# Refining a minibinder against the ribosomal protein S18 acetylase RimI

The target is the ribosomal protein S18 acetylase RimI from Bacteroidota.

Target sequence: MIIRPYTKADKSACLEAFSSNMPGFFAPEERKDFGEWLDQQEKRDLSDKNECYFVIVTDEKIIGCGGYYIRPDKTTAVMTWGLLHQQYHKQGWGKKLLQYRITAIRAVCPSCAIQLDTTQHSAPFFGKMGFAVTKVTPDFYGPGLDRYDMELKN

Starting binder sequence: MDRGPSFRDEKEEEIFYLLRSFLRENGLEGKFSAYRLLFLVGKNMSLEEVEEFVRRIAESEKD

The two are predicted to dock like this:
Amino acid sequence: MIIRPYTKADKSACLEAFSSNMPGFFAPEERKDFGEWLDQQEKRDLSDKNECYFVIVTDEKIIGCGGYYIRPDKTTAVMTWGLLHQQYHKQGWGKKLLQYRITAIRAVCPSCAIQLDTTQHSAPFFGKMGFAVTKVTPDFYGPGLDRYDMELKN
Amino acid sequence: MDRGPSFRDEKEEEIFYLLRSFLRENGLEGKFSAYRLLFLVGKNMSLEEVEEFVRRIAESEKD
């Protein structure tokens, strides 16, 4: 297993992993947004550690992806598009990817609070990782998909 | 699963989710990406100007 920076060649695998989680974890319209966002990531200066996106690879297959960015005021980091292909859920890969992202954030901003938004389906996982729920908005992503805003203090 | 693109500030995030709601309400989510439309919205555009922008898109797609 390795975690490495996302590159343009990884787009198809990331979209497949995304699609494997539809419709239960992601609404269909989010796929197009994710794809457009990935296109912008290929243009980023990889030496700029204020925004990074990673892929997690096992057995020569990309099984998931996820990243972060640091807000301009340098007090808050926000998680971006963290997901695993559905076949690899509940096998510890999510924890490994999340811990990698947290470690990368701490290296560039040791004192940043870390924020994310997720649904009721994933909120317990982030809770076990130390994130606290700060707000719940029912049906935000679609019927039955509530938005859970969560934060990990420094 | 966590989600969301990178945003410069809270206004950009607010506009992104306004665009998502608009596309869904008008059956346009298959034709447009809210994230792509965010690039077309000016950085100083008010929420009212964003609503006008998206209404024009909906009208142009009636045919």
């Amino acid at each position: 297993m390795i975690i490495r920076p996302y590159t343009k060649a990884d787009k198809s695998a990331c979209l497949e992993a995304f699609s494997s989680n539809m419709p239960g974890f992601f609404a269909p319209e989010e796929r197009k947004d994710f794809g457009e966002w990935l296109d912008q990531q290929e243009k980023r200066d990889l030496s700029d550690k204020n925004e990074c996106y990673f892929v997690i690879v096992t057995d020569e297959k990309i099984i998931g992806c996820g990243g972060y960015y640091i807000r301009p005021d340098k007090t808050t980091a926000v998680m971006t598009w963290g997901l695993l292909h559905q076949q690899y859920h509940k096998q510890g890969w999510g924890k490994k990817l999340l811990q990698y992202r947290i470690t990368a954030i701490r290296a560039v901003c040791p004192s940043c609070a870390i924020q994310l938004d997720t649904t009721q389906h994933s909120a317990p996982f982030f809770g076990k990782m130390g994130f606290a729920v700060t707000k719940v908005t029912p049906d935000f992503y679609g019927p039955g998909l509530d938005r859970y805003d969560m934060e990990l203090k420094n | 699963m966590d989600r969301g693109p990178s945003f410069r500030d809270e206004k950009e995030e607010e506009i992104f989710y306004l665009l998502r709601s608009f596309l869904r309400e008008n059956g346009l989510e298959g034709k447009f990406s809210a994230y792509r439309l965010l690039f077309l919205v000016g950085k100083n555009m008010s929420l009212e100007e964003v609503e006008e922008f998206v209404r024009r898109i909906a009208e142009s797609e009636k045919d």

All structures and binding changes described here are computational predictions, and none has been checked by measurement.

## Candidate 1: D2I and R20H

The starting binder is the first parent sequence. Its Asp2, in the N-terminal loop, forms a salt bridge with target Arg101, hydrogen-bonds to Gly82 and touches Leu116 and Phe126. Its Arg20, in helix 1, pairs with target Glu30 and Asp33.

After D2I and R20H, the binder is predicted to hold on to the target far more loosely than the parent sequence does. No reliable bound structure emerges. Both substitutions remove a charge that complements the target, so either could be responsible. Neither is kept.

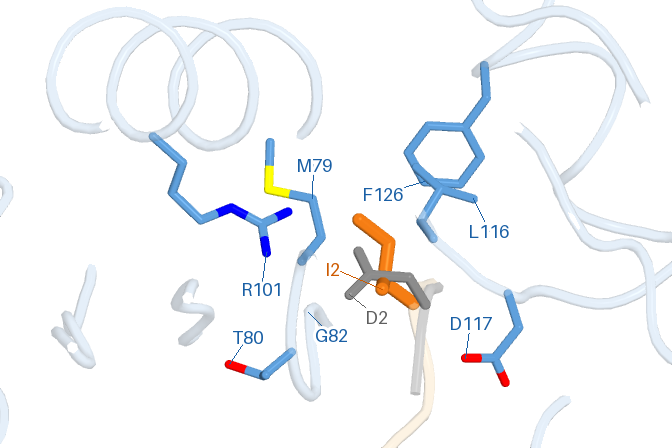
D2I near target Gly82, Arg101 and Phe126, with the old side chain in gray, the new one in orange and target residues in blue. In every panel, a dashed line is a polar contact in that particular model; the description keeps to bonds found in a majority of the models.

## Candidate 2: F16P

Binder Phe16, in helix 1, rests against target Asp33. The binder bearing F16P is expected to stick to the target much worse than the parent sequence, and its placement is uncertain. Proline lacks the backbone amide hydrogen that a helix relies on, so it probably distorts helix 1 as well as removing the aromatic contact. Phe16 stays.

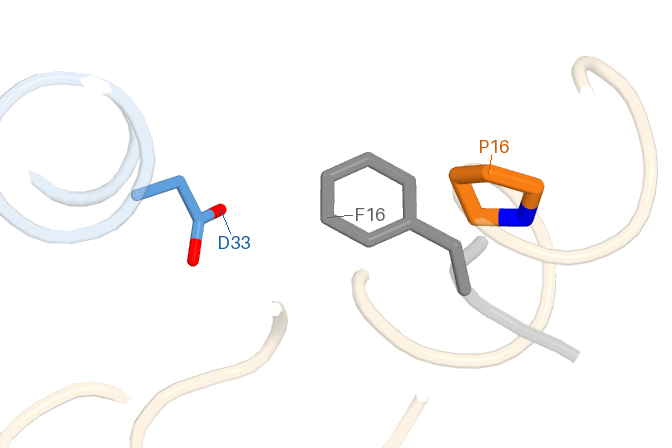
F16P beside target Asp33, with the variant overlaid on the earlier design's pose.

## Candidate 3: D2N and S6K

Binder Asp2 pairs with target Arg101, while binder Ser6, in the same loop, hydrogen-bonds to target Trp37 and Glu51 and touches Tyr69.

Given D2N and S6K, the variant is expected to fall short of the parent sequence in binding the target. Its contacts cannot be assigned with confidence. Asparagine keeps aspartate's shape without its charge, and lysine may be too long for serine's place, but the effects cannot be separated. Both are dropped.

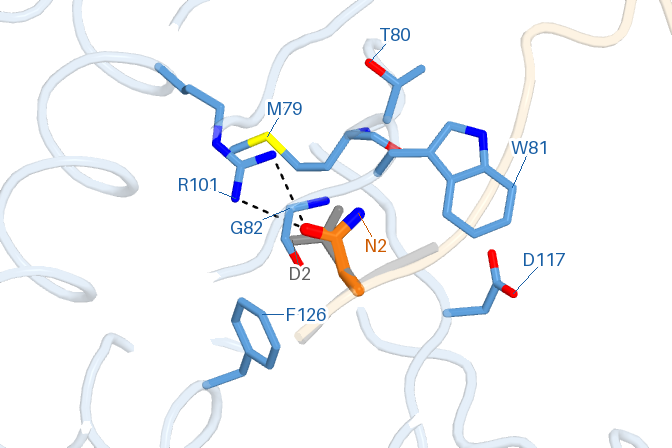
D2N among target Trp81, Gly82, Arg101 and Phe126.

## Candidate 4: R3T and S33K

Consider R3T and S33K, both in loops. Binder Arg3 lies against target Phe26, Trp81, Asp117 and Tyr141 and forms a salt bridge with Glu30. Binder Ser33 touches target Lys32.

Relative to the parent sequence, predicted affinity is sharply lowered, and there is no dependable model of the complex. Threonine probably cannot span arginine's site, and the new lysine may repel target Lys32. The pair is discarded.

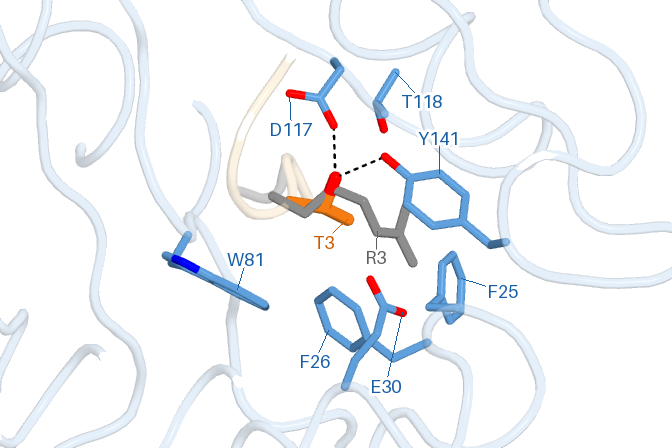
R3T with target Phe26, Glu30, Trp81 and Tyr141.

## Candidate 5: D2E and S6M

D2E lengthens the binder's acidic partner for target Arg101, and S6M replaces the serine that hydrogen-bonds to target Trp37 and Glu51.

After these substitutions, the modelled binder holds on more loosely than the parent sequence does, with no well-defined position. Glutamate may put the charge in the wrong place, or the loss of serine's hydroxyl may be what matters. The parent sequence is unchanged.

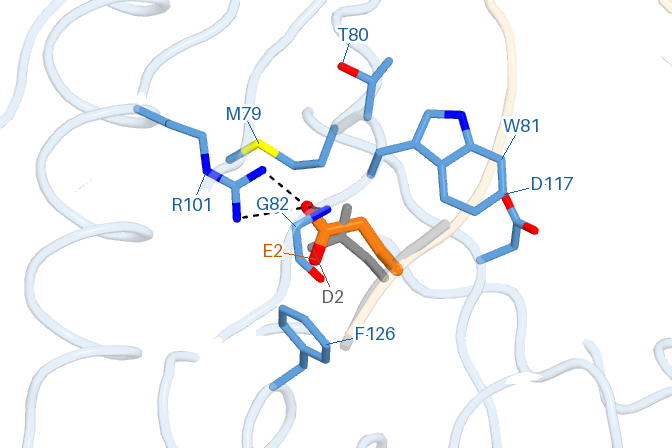
D2E near target Gly82, Arg101 and Phe126.

## Candidate 6: S33N

Binder Ser33 sits just before helix 2, against target Lys32. The binder bearing S33N is predicted to stick worse than the parent sequence. The structure is too uncertain to show why, though a larger side chain may fit poorly at the entrance to the helix. Serine is retained.

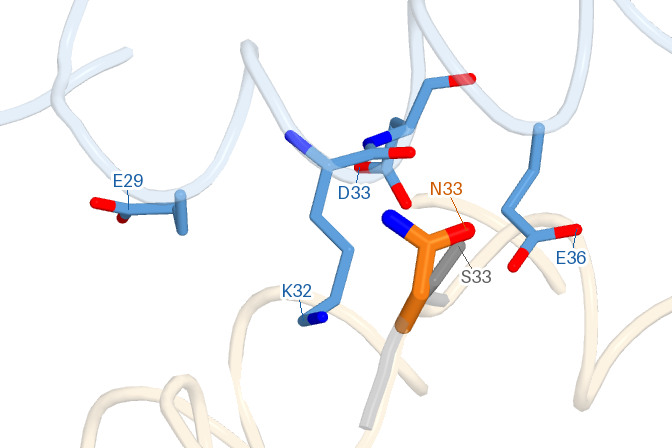
S33N overlaid on the earlier design's pose, near target Glu29, Lys32, Asp33 and Glu36.

## Candidate 7: S21R

Binder Ser21, in helix 1, makes no consistent contact with the target. Given S21R, the variant is expected to surpass the parent sequence in binding.

Arg21 has no lasting partner on the target either, and binder Arg3 loses its packing against target Asp117, so the contacts do not explain the gain. Arginine may stabilize the helix or add long-range attraction to the target's acidic residues. S21R joins the parent sequence.

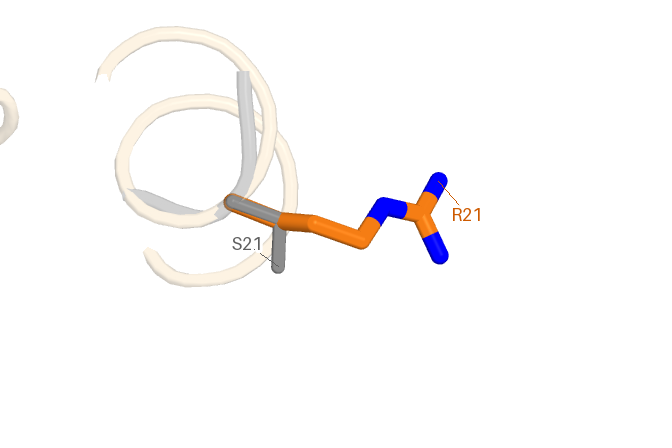
S21R, with no target residue close enough to be drawn.

## Candidate 8: G4D

Consider G4D, in the N-terminal loop, where the backbone of binder Gly4 hydrogen-bonds to target Trp81. Relative to the parent sequence, computed affinity is raised.

Asp4 gives up that bond and leans on target Val78, despite the nearby negative charge of Asp117. Binder Asp2 gains contact with target Met79 and a hydrogen bond to the Trp81 backbone while leaving Leu116, and binder Arg3 again packs against target Asp117. Binder Phe7 and Ser33 lose hydrogen bonds to target Tyr69 and Asp33, respectively. Replacing a flexible glycine may settle the loop into a better overall fit. G4D is carried forward.

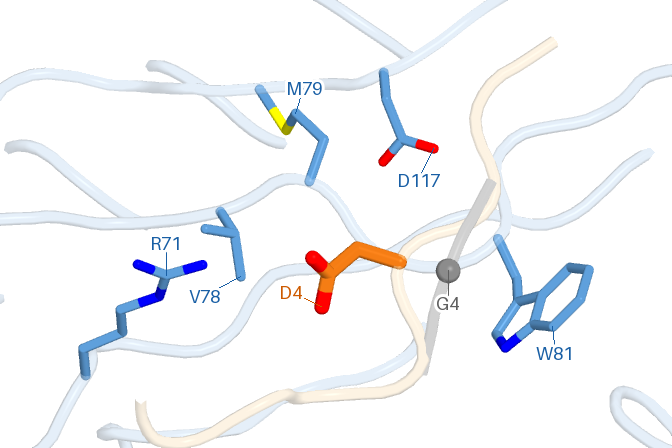
G4D beside target Val78, Trp81 and Asp117.

## Candidate 9: R20D

R20D reverses the charge of binder Arg20, which touches target Glu29 and forms salt bridges with Glu30 and Asp33. After this substitution, the binder is predicted to hold on much more loosely than the parent sequence does. No convincing complex forms, most likely because the acidic patch repels aspartate. Arg20 remains.

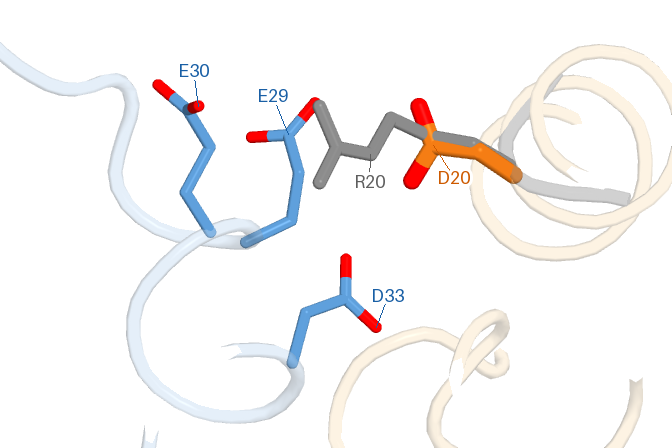
R20D overlaid on the earlier design's pose, facing target Glu29, Glu30 and Asp33.

## Candidate 10: R3L and F39L

Binder Arg3 lies among the target's aromatic rings, pairing with Glu30 and hydrogen-bonding to the Phe25 backbone. Binder Phe39, in helix 2, touches target Gln40. The binder bearing R3L and F39L is expected to stick worse than the parent sequence.

Leu39 still meets target Gln40. Leu3 keeps contact with target Phe26, Trp81 and Tyr141 and makes a backbone hydrogen bond to Asp117, but the salt bridge and the Phe25 bond vanish. Binder Pro5 and Arg8 also lose packing against target Trp37 and Pro72, respectively. These losses suggest a cost in the loop, although neither substitution is tested alone. The candidate is set aside.

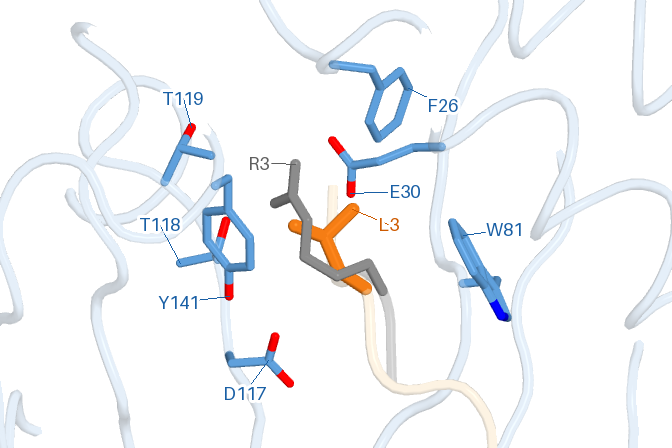
R3L among target Phe26, Glu30, Trp81 and Tyr141.

## Candidate 11: E13Q and F39L

Binder Glu13, in helix 1, forms a salt bridge with target Arg147, and binder Phe39 rests on target Gln40. Given E13Q and F39L, the variant is expected to surpass the parent sequence in binding the target.

Gln13 hydrogen-bonds to Arg147, and Leu39 preserves the Gln40 contact. Shedding a negative charge may suit this largely acidic site, or leucine may fit more comfortably, but the gain belongs only to the pair. Both enter the parent sequence.

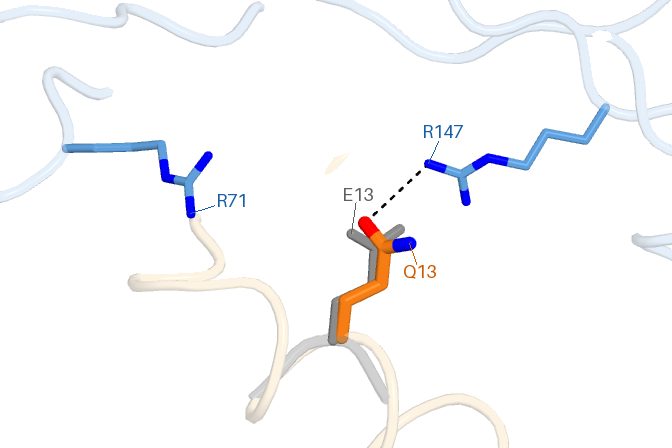
E13Q with target Arg71 and Arg147.

## Candidate 12: R3K

Consider R3K, which keeps the positive charge that binder Arg3 presents to target Glu30 amid Phe26, Trp81 and Tyr141. Relative to the parent sequence, predicted affinity is greatly lowered.

Lys3 retains the salt bridge and the hydrogen bond to target Phe25, yet no longer packs against Trp81 or Asp117. Charge alone seems insufficient, and arginine's broad, flat guanidinium group probably fills this site better. Arg3 stays.

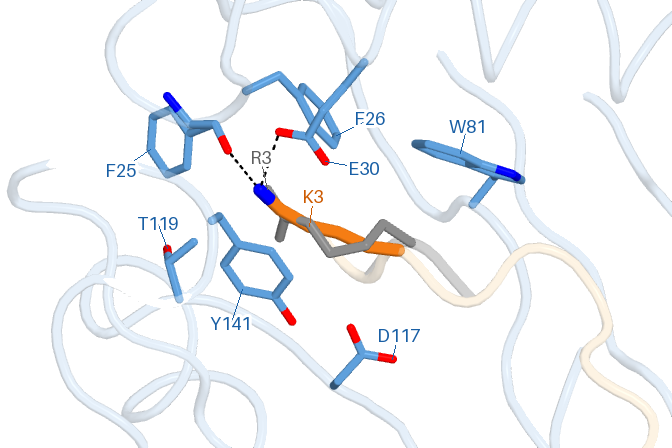
R3K surrounded by target Phe26, Glu30, Trp81, Asp117 and Tyr141.

## Candidate 13: L39K

Binder Leu39 lies against target Gln40. After L39K, the binder is computed to hold on far more loosely than the parent sequence does, and it cannot be placed reliably. Since phenylalanine and leucine are both accommodated here, the position may need a hydrophobic side chain, perhaps partly to support the binder's own fold. Leucine is kept.

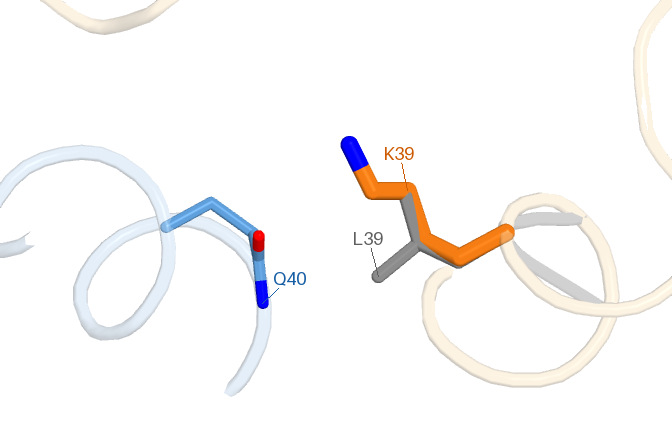
L39K overlaid on the earlier design's pose, next to target Gln40.

## Candidate 14: R20H

R20H now appears alone, replacing the binder arginine that faces target Glu29, Glu30 and Asp33. The binder bearing it is predicted to stick far worse than the parent sequence, and its bound arrangement is unresolved. Histidine is shorter and mostly neutral, so it probably cannot sustain the salt bridges. It is rejected, and could by itself account for the result of candidate 1.

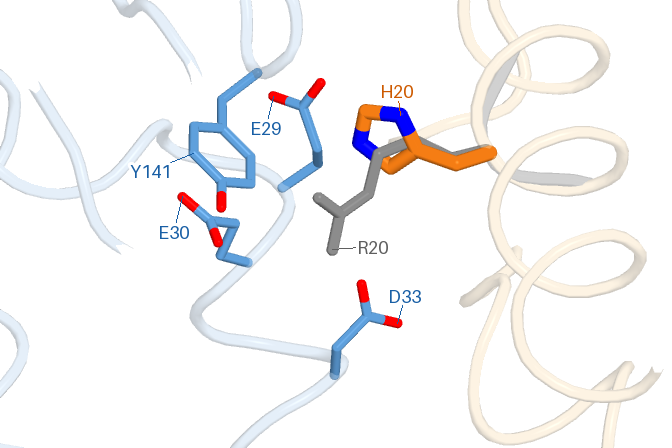
R20H overlaid on the earlier design's pose, with target Glu29, Glu30, Asp33 and Tyr141.

## Candidate 15: F32Y and A34G

Binder Phe32, in the loop before helix 2, only grazes target Lys32. Binder Ala34 begins that helix and hydrogen-bonds through its backbone to target Asp33. Given F32Y and A34G, the variant is expected to fall far short of the parent sequence in binding.

Both contacts survive. Binder Arg8 leaves target Tyr69 and Pro72, while binder Phe7 and Tyr17 gain contacts with target Tyr69 and Tyr141, respectively. This exchange does not readily explain so large a drop. Glycine may loosen helix 2, or tyrosine's hydroxyl may disturb the fold. Neither is adopted.

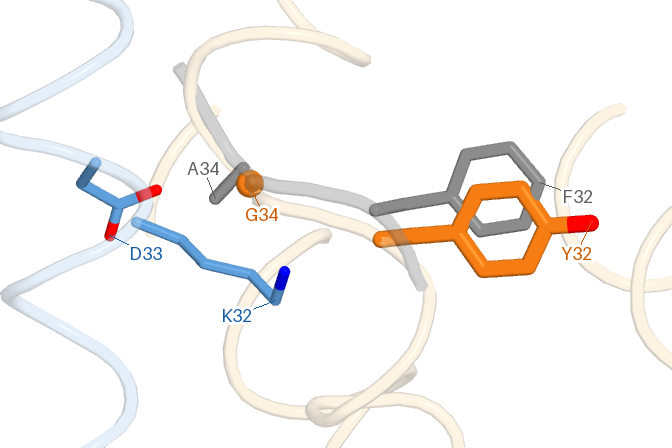
A34G and F32Y near target Lys32 and Asp33.

## Candidate 16: F32L

Consider F32L, which removes the binder ring that brushes target Lys32. Relative to the parent sequence, predicted affinity is neither appreciably raised nor lowered.

Leu32 touches Lys32 just as lightly. Binder Glu29 gains contact with the target's Glu29, and binder Arg8 loses contact with target Tyr69. An aromatic ring appears unnecessary at position 32, but with no clear gain the parent sequence stands.

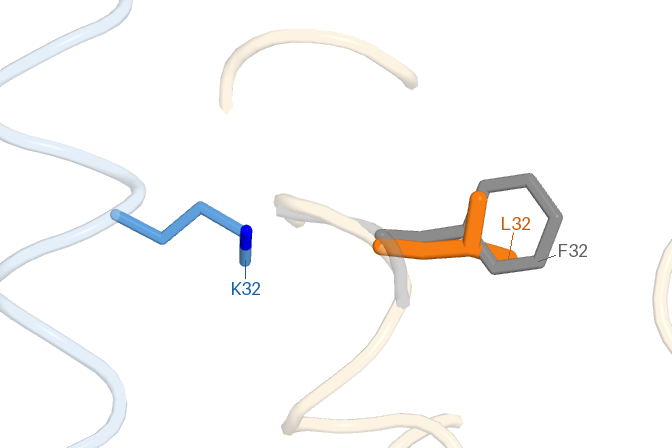
F32L beside target Lys32.

## Candidate 17: R3G

R3G removes the binder side chain that pairs with target Glu30 and lies against Phe26, Trp81 and Tyr141. After this substitution, the binder is predicted to hold on far more loosely than the parent sequence does.

Gly3 keeps only the backbone hydrogen bond with target Asp117. Binder Asp4 moves from target Val78 to Asp117 and a salt bridge with Arg147, while binder Asp2 loses target Met79 and Trp81. The new contacts apparently cannot make up for the emptied site, and R3G is discarded.

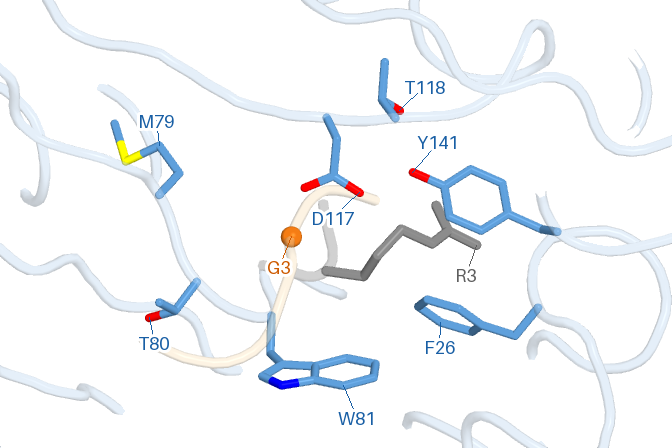
R3G with target Phe26, Trp81, Asp117 and Tyr141.

## The design with G4D, E13Q, S21R and F39L

The best design is candidate 11, which carries G4D, E13Q, S21R and F39L. It is predicted to bind far better than the starting binder, and its interface is modelled with confidence.

Final binder sequence: MDRDPSFRDEKEQEIFYLLRRFLRENGLEGKFSAYRLLLLVGKNMSLEEVEEFVRRIAESEKD

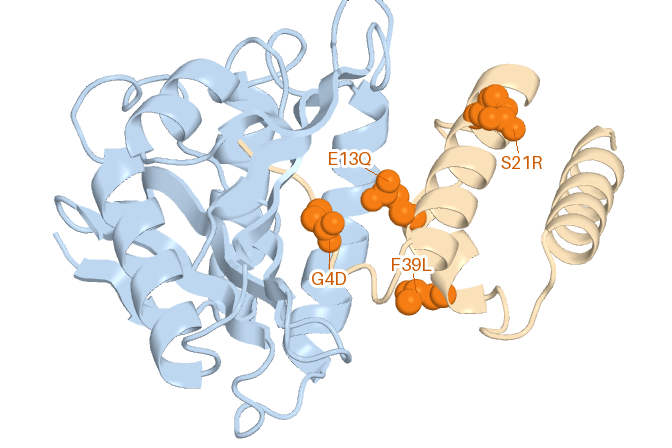
The whole final complex, with the target in pale blue, the binder in pale orange and the side chains that differ from the start as orange spheres.

## What this target wants from a binder

The predictions favor a closely fitted N-terminal loop. Binder Met1, never varied, nestles against target Phe25, Phe26 and Leu83. Position 3 calls for arginine, which combines a salt bridge to target Glu30 with aromatic packing, and position 4 does better with aspartate than glycine. Binder Asp2, paired with target Arg101, and binder Ser6, bonded to target Trp37 and Glu51, seem worth keeping, though each is changed only in double substitutions.

In the helices, the models favor binder Arg20 against the target's Glu29, Glu30 and Asp33, with the unvaried binder Arg24, Tyr35 and Arg36 engaging the same acidic helix. They also favor arginine at binder position 21, despite its lack of steady contact, and neutral Gln13 together with hydrophobic Leu39. Binder position 32 accepts phenylalanine or leucine, and position 33 prefers serine to asparagine.

The predictions argue against replacing binder Arg3, even with lysine, and against neutralizing or reversing the charge at position 20. They also disfavor proline at position 16, lysine at position 39, and F32Y combined with A34G.